The target is an archaeal Pcc1-like subunit of the KEOPS complex.

Target sequence: MPTAVLSIDSGNAGTVASAIGPEARRDLLRTHVDVSLEDGKAVIRIEADDSSAMRAALNSYLECIMITENIDRITKGSK

Starting minibinder sequence: SPEESFTFVVPAGAKPLTEEEAIREAEERAKSERLSDFTPEEALDLATEVGLTVARLSKLPGAEPLTITLYFDDPPPN

All structures and binding effects described here are computed rather than measured.

## Variant 1

Binder Glu64 forms a salt bridge with target Lys76 near the like-charged Asp72, and binder Thr67 makes a backbone hydrogen bond with target Asp9. What are Glu64→Gln and Thr67→Arg likely to do to binding?

Result: Likely nothing, by prediction, so the start remains the working design. Arg67 keeps the backbone bond, while Gln64 makes no lasting contact. Losing an attraction and a repulsion together may balance out.

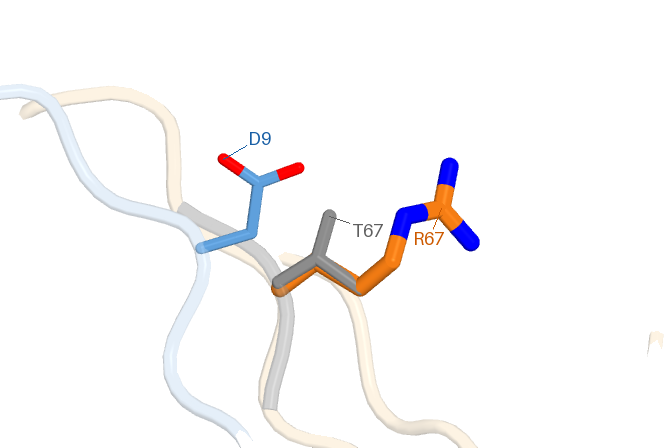
Thr67→Arg beside target Asp9, with the old side chain gray, the new one orange and the target blue. These views use one predicted model apiece and draw its polar contacts as dashes; a bond that most other predictions lack is treated as absent in the text.

## Variant 2

Binder Gly62, in a loop, grazes target Arg73, and strand residue Leu70 rests against target Leu6 and Leu58. Should we expect Gly62→Ser and Leu70→Val to leave binding intact, or change it?

Result: Expect a change for the worse. No reliable pose emerges. Valine may underfill a hydrophobic space, or the loop may need glycine's flexibility.

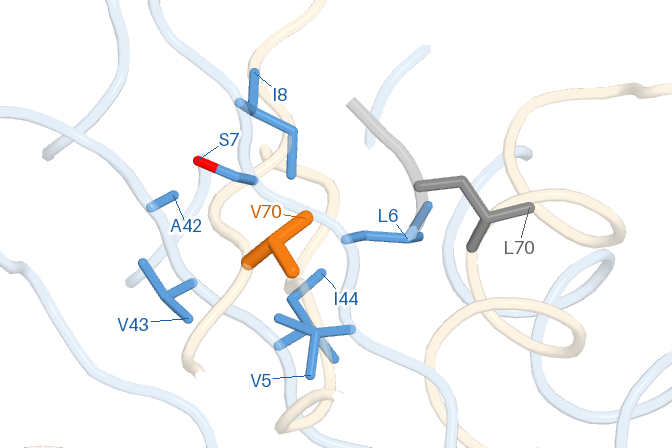
Leu70→Val overlaid on the earlier pose, near target Val5, Leu6, Ser7 and Ile8.

## Variant 3

On the binder strand, Thr67 pairs with target Asp9, and Phe72 brushes target Thr3 and Ala4. Do Thr67→Glu and Phe72→Trp help, hurt or make no difference?

Result: They are predicted to hurt, and the binder's placement becomes uncertain. Repulsion from target Asp9 and tryptophan's bulk are both possible causes.

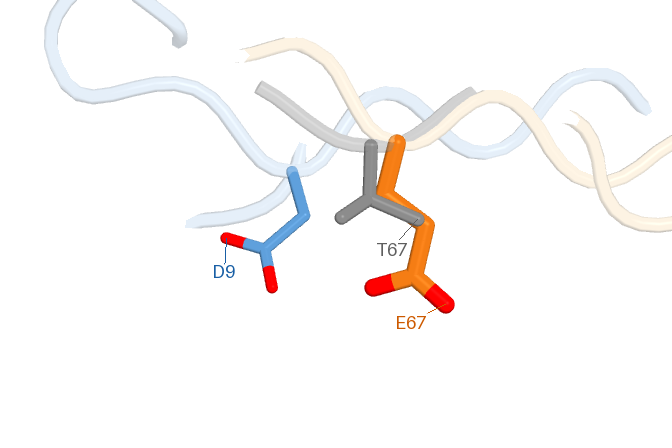
Thr67→Glu beside target Asp9.

## Variant 4

Binder helix residue Leu57 lies against target Met66 and Glu69, while binder Glu64 pairs with target Lys76. In which direction do Leu57→Phe and Glu64→Tyr push binding?

Result: Downward, in the prediction, with no dependable pose. Variant 1 tolerates losing the salt bridge, so trouble fitting one of the rings seems the likelier cause.

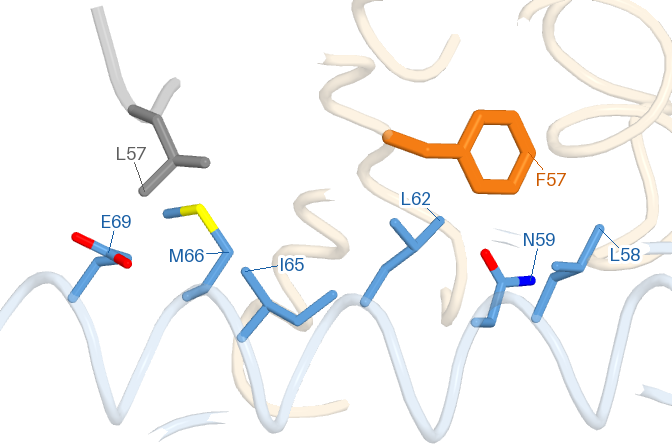
Leu57→Phe overlaid on the earlier pose, near target Leu62, Ile65, Met66 and Glu69.

## Variant 5

In a binder loop, Leu60 contacts target Asn70 and Arg73, and Ala63 just reaches that arginine. Do Leu60→Gln and Ala63→Thr leave affinity intact?

Result: No, predicted affinity drops. The complex is too uncertain to assign contacts, though glutamine may cover the nonpolar stem of target Arg73 less well than leucine.

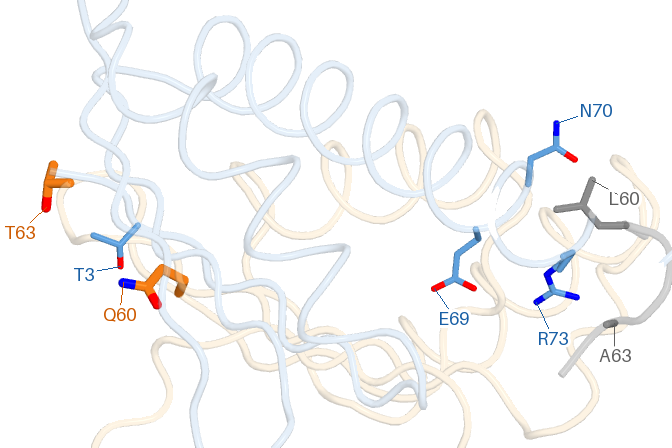
Leu60→Gln and Ala63→Thr overlaid on the earlier pose, near target Glu69, Asn70 and Arg73.

## Variant 6

Binder helix residue Leu46 touches target Met54, Arg55 and Leu58, while binder Tyr71 lies against target Val5 and bonds to its backbone. Do Leu46→Phe and Tyr71→Phe reduce affinity?

Result: No, computed affinity increases, and both mutations enter the working design. The old contacts persist, and Phe46 also reaches target Ser51. Its ring may cover the target helix more fully, but either mutation could supply the gain.

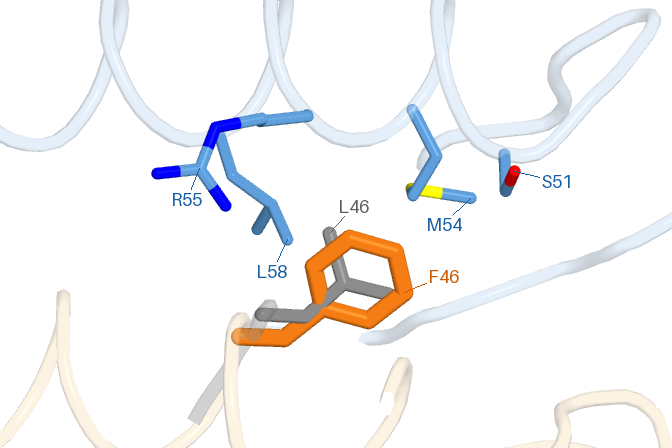
Leu46→Phe among target Ser51, Met54, Arg55 and Leu58.

## Variant 7

Binder Phe46 now covers that helical patch, and binder Asp73 pairs with the backbone of target Thr3. What are Phe46→Leu and Asp73→Ile likely to do to binding?

Result: They are predicted to diminish it greatly. With no trustworthy pose, contacts cannot explain the loss or assign it to either mutation.

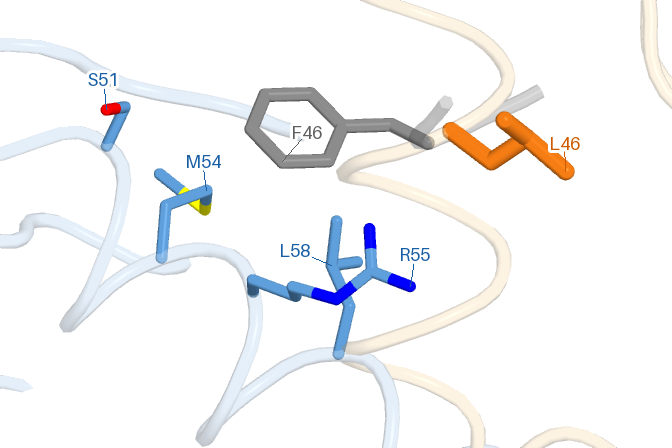
Phe46→Leu overlaid on the earlier pose, among target Ser51, Met54, Arg55 and Leu58.

## Variant 8

Binder loop residue Glu33 has no stable target contact, while binder Phe71 leans on target Val5 and bonds to its backbone. Should we expect Glu33→Phe and Phe71→Thr to preserve binding, or change it?

Result: Expect a change for the better, and both are carried forward. Phe33 still lacks a steady partner, Thr71 keeps only the backbone bond, and binder Phe72 settles against target Ala4. Threonine's preference for strands may help the pairing, although its effect is not isolated.

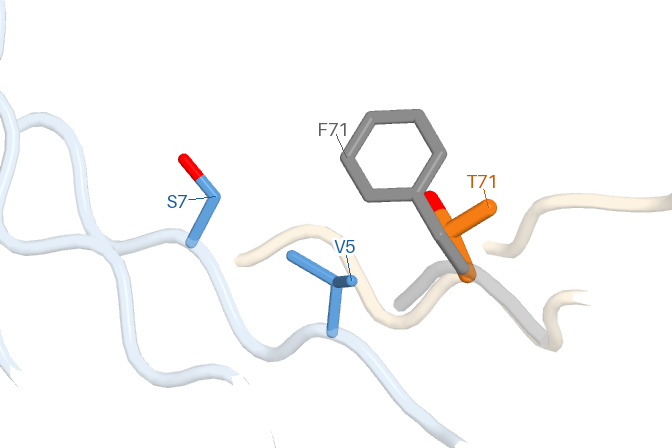
Phe71→Thr beside target Val5 and Ser7.

## Variant 9

Binder Leu60 meets target Asn70 and Arg73, and binder Thr69 shares a backbone bond with target Ser7. Are Leu60→Trp and Thr69→Lys helpful, harmful or neutral?

Result: About neutral in the prediction, so neither is kept. Both new residues retain these contacts, suggesting room for a larger hydrophobic group at binder position 60.

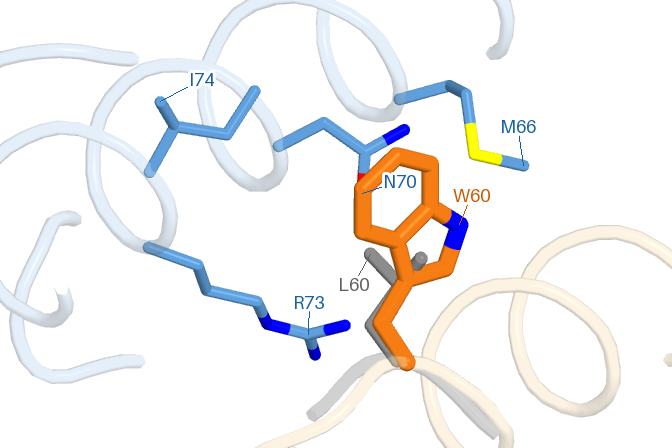
Leu60→Trp near target Met66, Asn70, Arg73 and Ile74.

## Variant 10

Binder Thr69 pairs with target Ser7, and binder Phe72 rests on target Ala4. Which way do Thr69→Arg and Phe72→Tyr push binding?

Result: Sharply downward, as computed, and no convincing pose is found. Since variant 9 accepts a long, positive side chain at binder position 69, tyrosine's added hydroxyl is the more plausible culprit, though it is not tested alone.

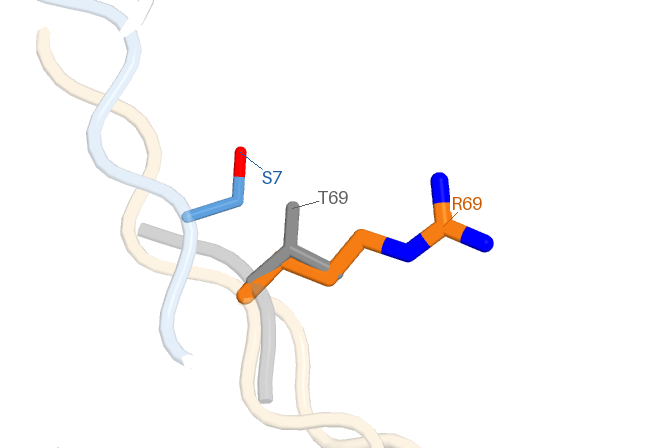
Thr69→Arg beside target Ser7.

## Variant 11

Binder strand residue Asp73 now touches target Thr3 as well as bonding to its backbone. Does Asp73→Ile alone leave affinity unchanged?

Result: No, predicted affinity rises greatly, and Ile73 joins the working design. It keeps both contacts. Binder Val50 and Ile68 gain target Leu6, binder Phe38 trades target Ser51 and Met54 for Thr3, and binder Asp37 loosens from target Pro2. A branched, nonpolar side chain probably steadies the strand and reseats the interface.

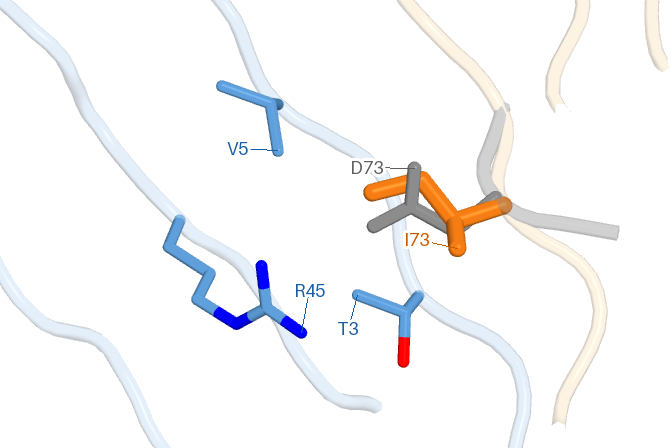
Asp73→Ile near target Thr3, Val5 and Arg45.

## Variant 12

Binder Phe46 sits against target Met54, Arg55 and Leu58. Does Phe46→Leu reduce affinity?

Result: No, modelled affinity seems steady, and the working design keeps Phe46. Leucine loses target Met54, while binder Leu60 gains a backbone hydrogen bond to target Arg73. The ring appears dispensable here. Variant 7 also carries Leu46 and Ile73, so their effect seems to depend on binder position 33, 71 or both.

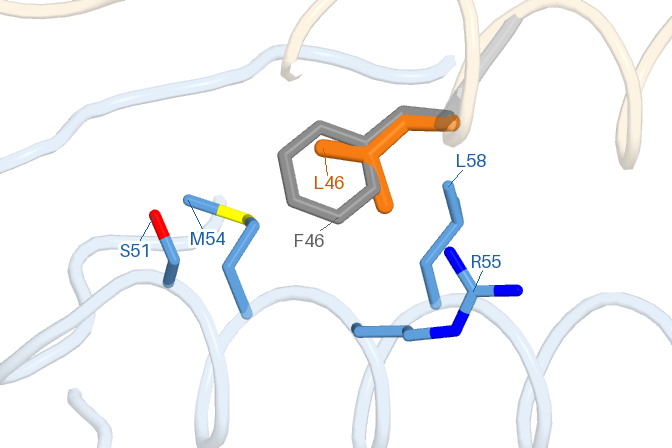
Phe46→Leu among target Ser51, Met54, Arg55 and Leu58.

## Variant 13

Binder helix residue Glu42 skims target Ser51, and binder Glu64 bridges to target Lys76 near Asp72. What are Glu42→Asp and Glu64→Asp likely to do to binding?

Result: They are expected to diminish it. Asp64 keeps its neighbors, and Asp42 gains a hydrogen bond to target Ser51 and a salt bridge to Arg55. Binder Asp37 and Phe38 also gain contacts, but binder Val50 loses target Leu6, which may outweigh these additions.

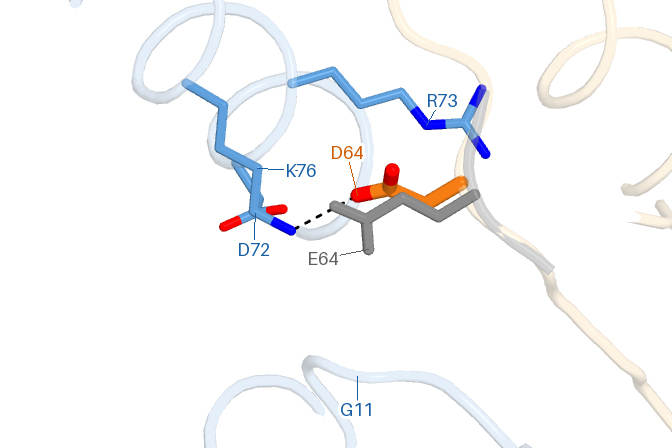
Glu64→Asp near target Asp72, Arg73 and Lys76.

## Variant 14

Binder strand residue Ile68 nestles against target Leu6 and Ile8. Should we expect Ile68→Phe to leave binding intact, or change it?

Result: Expect a large change for the worse. The ring keeps both partners and adds target Leu62, but binder Asp45 loses its salt bridge to target Arg55, and binder Phe38 shifts from target Pro2 and Thr3 to Ser51 and Met54. The extra bulk probably wedges the interface out of position.

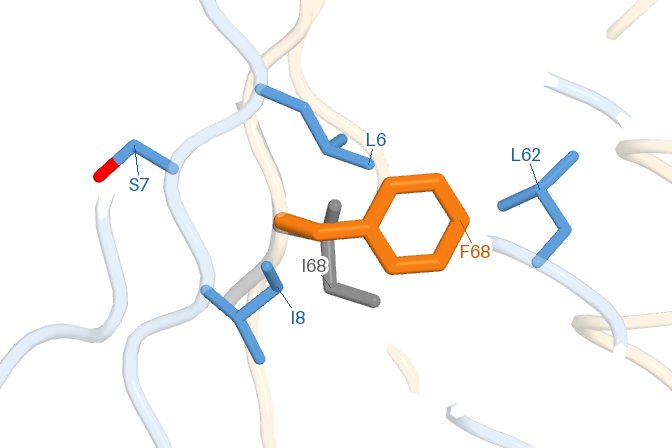
Ile68→Phe among target Leu6, Ser7, Ile8 and Leu62.

## Variant 15

In the binder's loops, Asp37 lightly touches target Met1 and Pro2, and Ala63 grazes target Arg73. Do Asp37→Lys and Ala63→Trp help, hurt or do neither?

Result: They hurt predicted binding badly. Lys37 presses on target Pro2 and Trp63 on target Arg73, yet binder Phe38 and Val50 lose target Thr3 and Leu6, respectively. Larger groups at the rim may unseat the center.

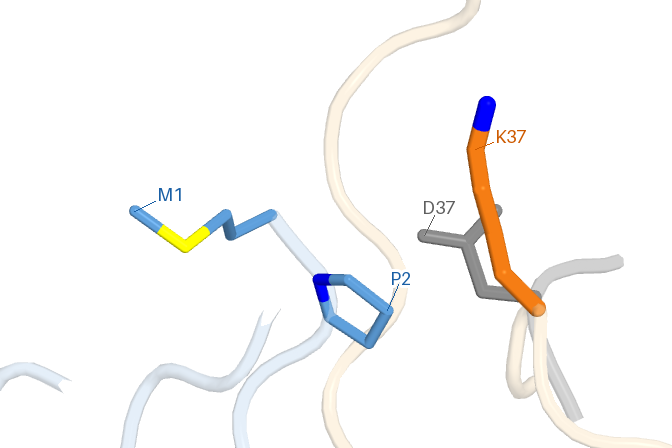
Asp37→Lys beside target Met1 and Pro2.

## Variant 16

Binder Leu66 brushes target Ile8, Asp9 and Ser10, while binder Ile73 rests on target Thr3. In which direction do Leu66→Val and Ile73→Glu move binding?

Result: Steeply downward, by prediction. Val66 remains marginal. Glu73 keeps the backbone bond and gains a salt bridge with target Arg45, but no longer packs against target Thr3, and binder Val50 loses target Leu6. Alongside variant 11, this suggests that an acid suits binder position 73 poorly, though Val66 may contribute.

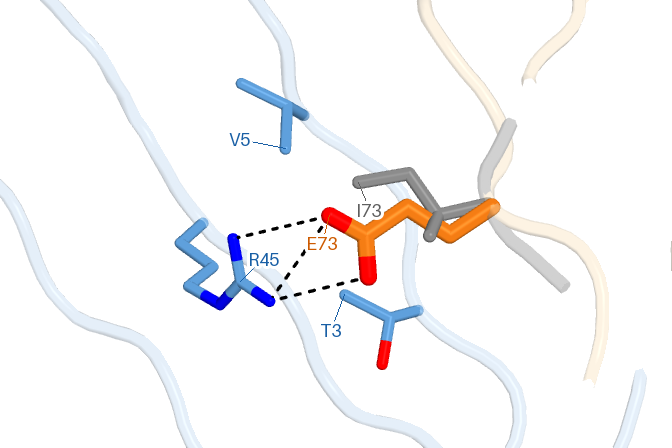
Ile73→Glu near target Thr3, Val5 and Arg45.

## Variant 17

Binder loop residue Phe38 covers target Pro2 and Thr3, and binder Thr67 pairs with target Asp9. Do Phe38→Tyr and Thr67→Tyr leave affinity intact?

Result: No, computed affinity falls sharply. Tyr38 hydrogen-bonds to the backbone of target Thr3, and Tyr67 adds packing against target Asp9, but binder Val50 and Ile68 both lose target Leu6. Either tyrosine may draw the binder away from that hydrophobic seat.

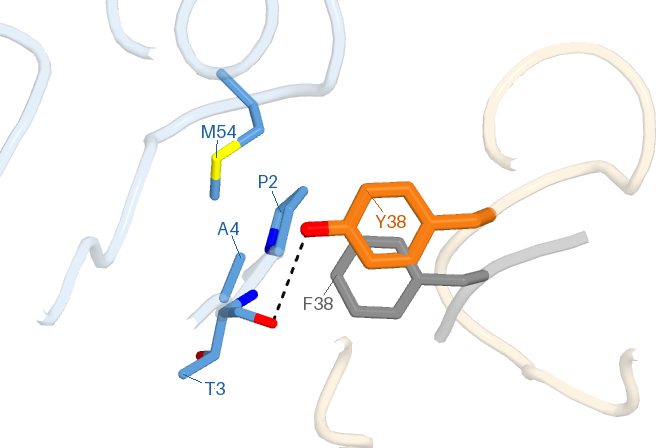
Phe38→Tyr near target Pro2, Thr3, Ala4 and Met54.

## The final design

The best design is variant 11, which carries Glu33→Phe, Leu46→Phe, Tyr71→Thr and Asp73→Ile and is predicted to bind far better than the start.

Final sequence: SPEESFTFVVPAGAKPLTEEEAIREAEERAKSFRLSDFTPEEALDFATEVGLTVARLSKLPGAEPLTITLTFIDPPPN

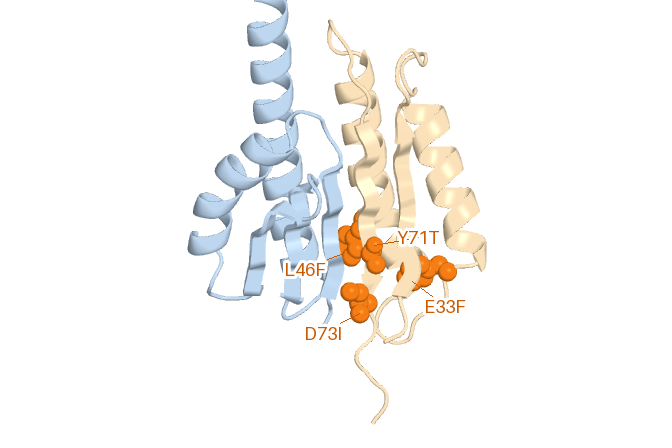
The final complex, with the target pale blue, the binder pale orange and side chains that differ from the start as orange spheres.

## What this target wants

The predictions favor a binder strand whose positions 67, 69, 71 and 73 pair with the backbone of target Asp9, Ser7, Val5 and Thr3. Branched, strand-forming side chains suit it, with the clearest evidence for isoleucine over aspartate at 73.

They also favor closely fitted hydrophobic packing: binder Val50, Ile68 and Leu70 around target Leu6, and binder Phe38 on target Pro2 and Thr3. Along the target helix, the binder uses phenylalanine or leucine at 46, leucine at 57, and leucine or tryptophan at 60. Salt bridges from binder Asp45 to target Arg55 and binder Glu64 to target Lys76 flank this surface, though the latter appears optional.

The predictions argue against phenylalanine at binder position 68 and acids at 73. Paired mutations also cast doubt on shrinking Leu70, replacing Phe38 or Phe72, and adding rim contacts at the expense of packing around target Leu6.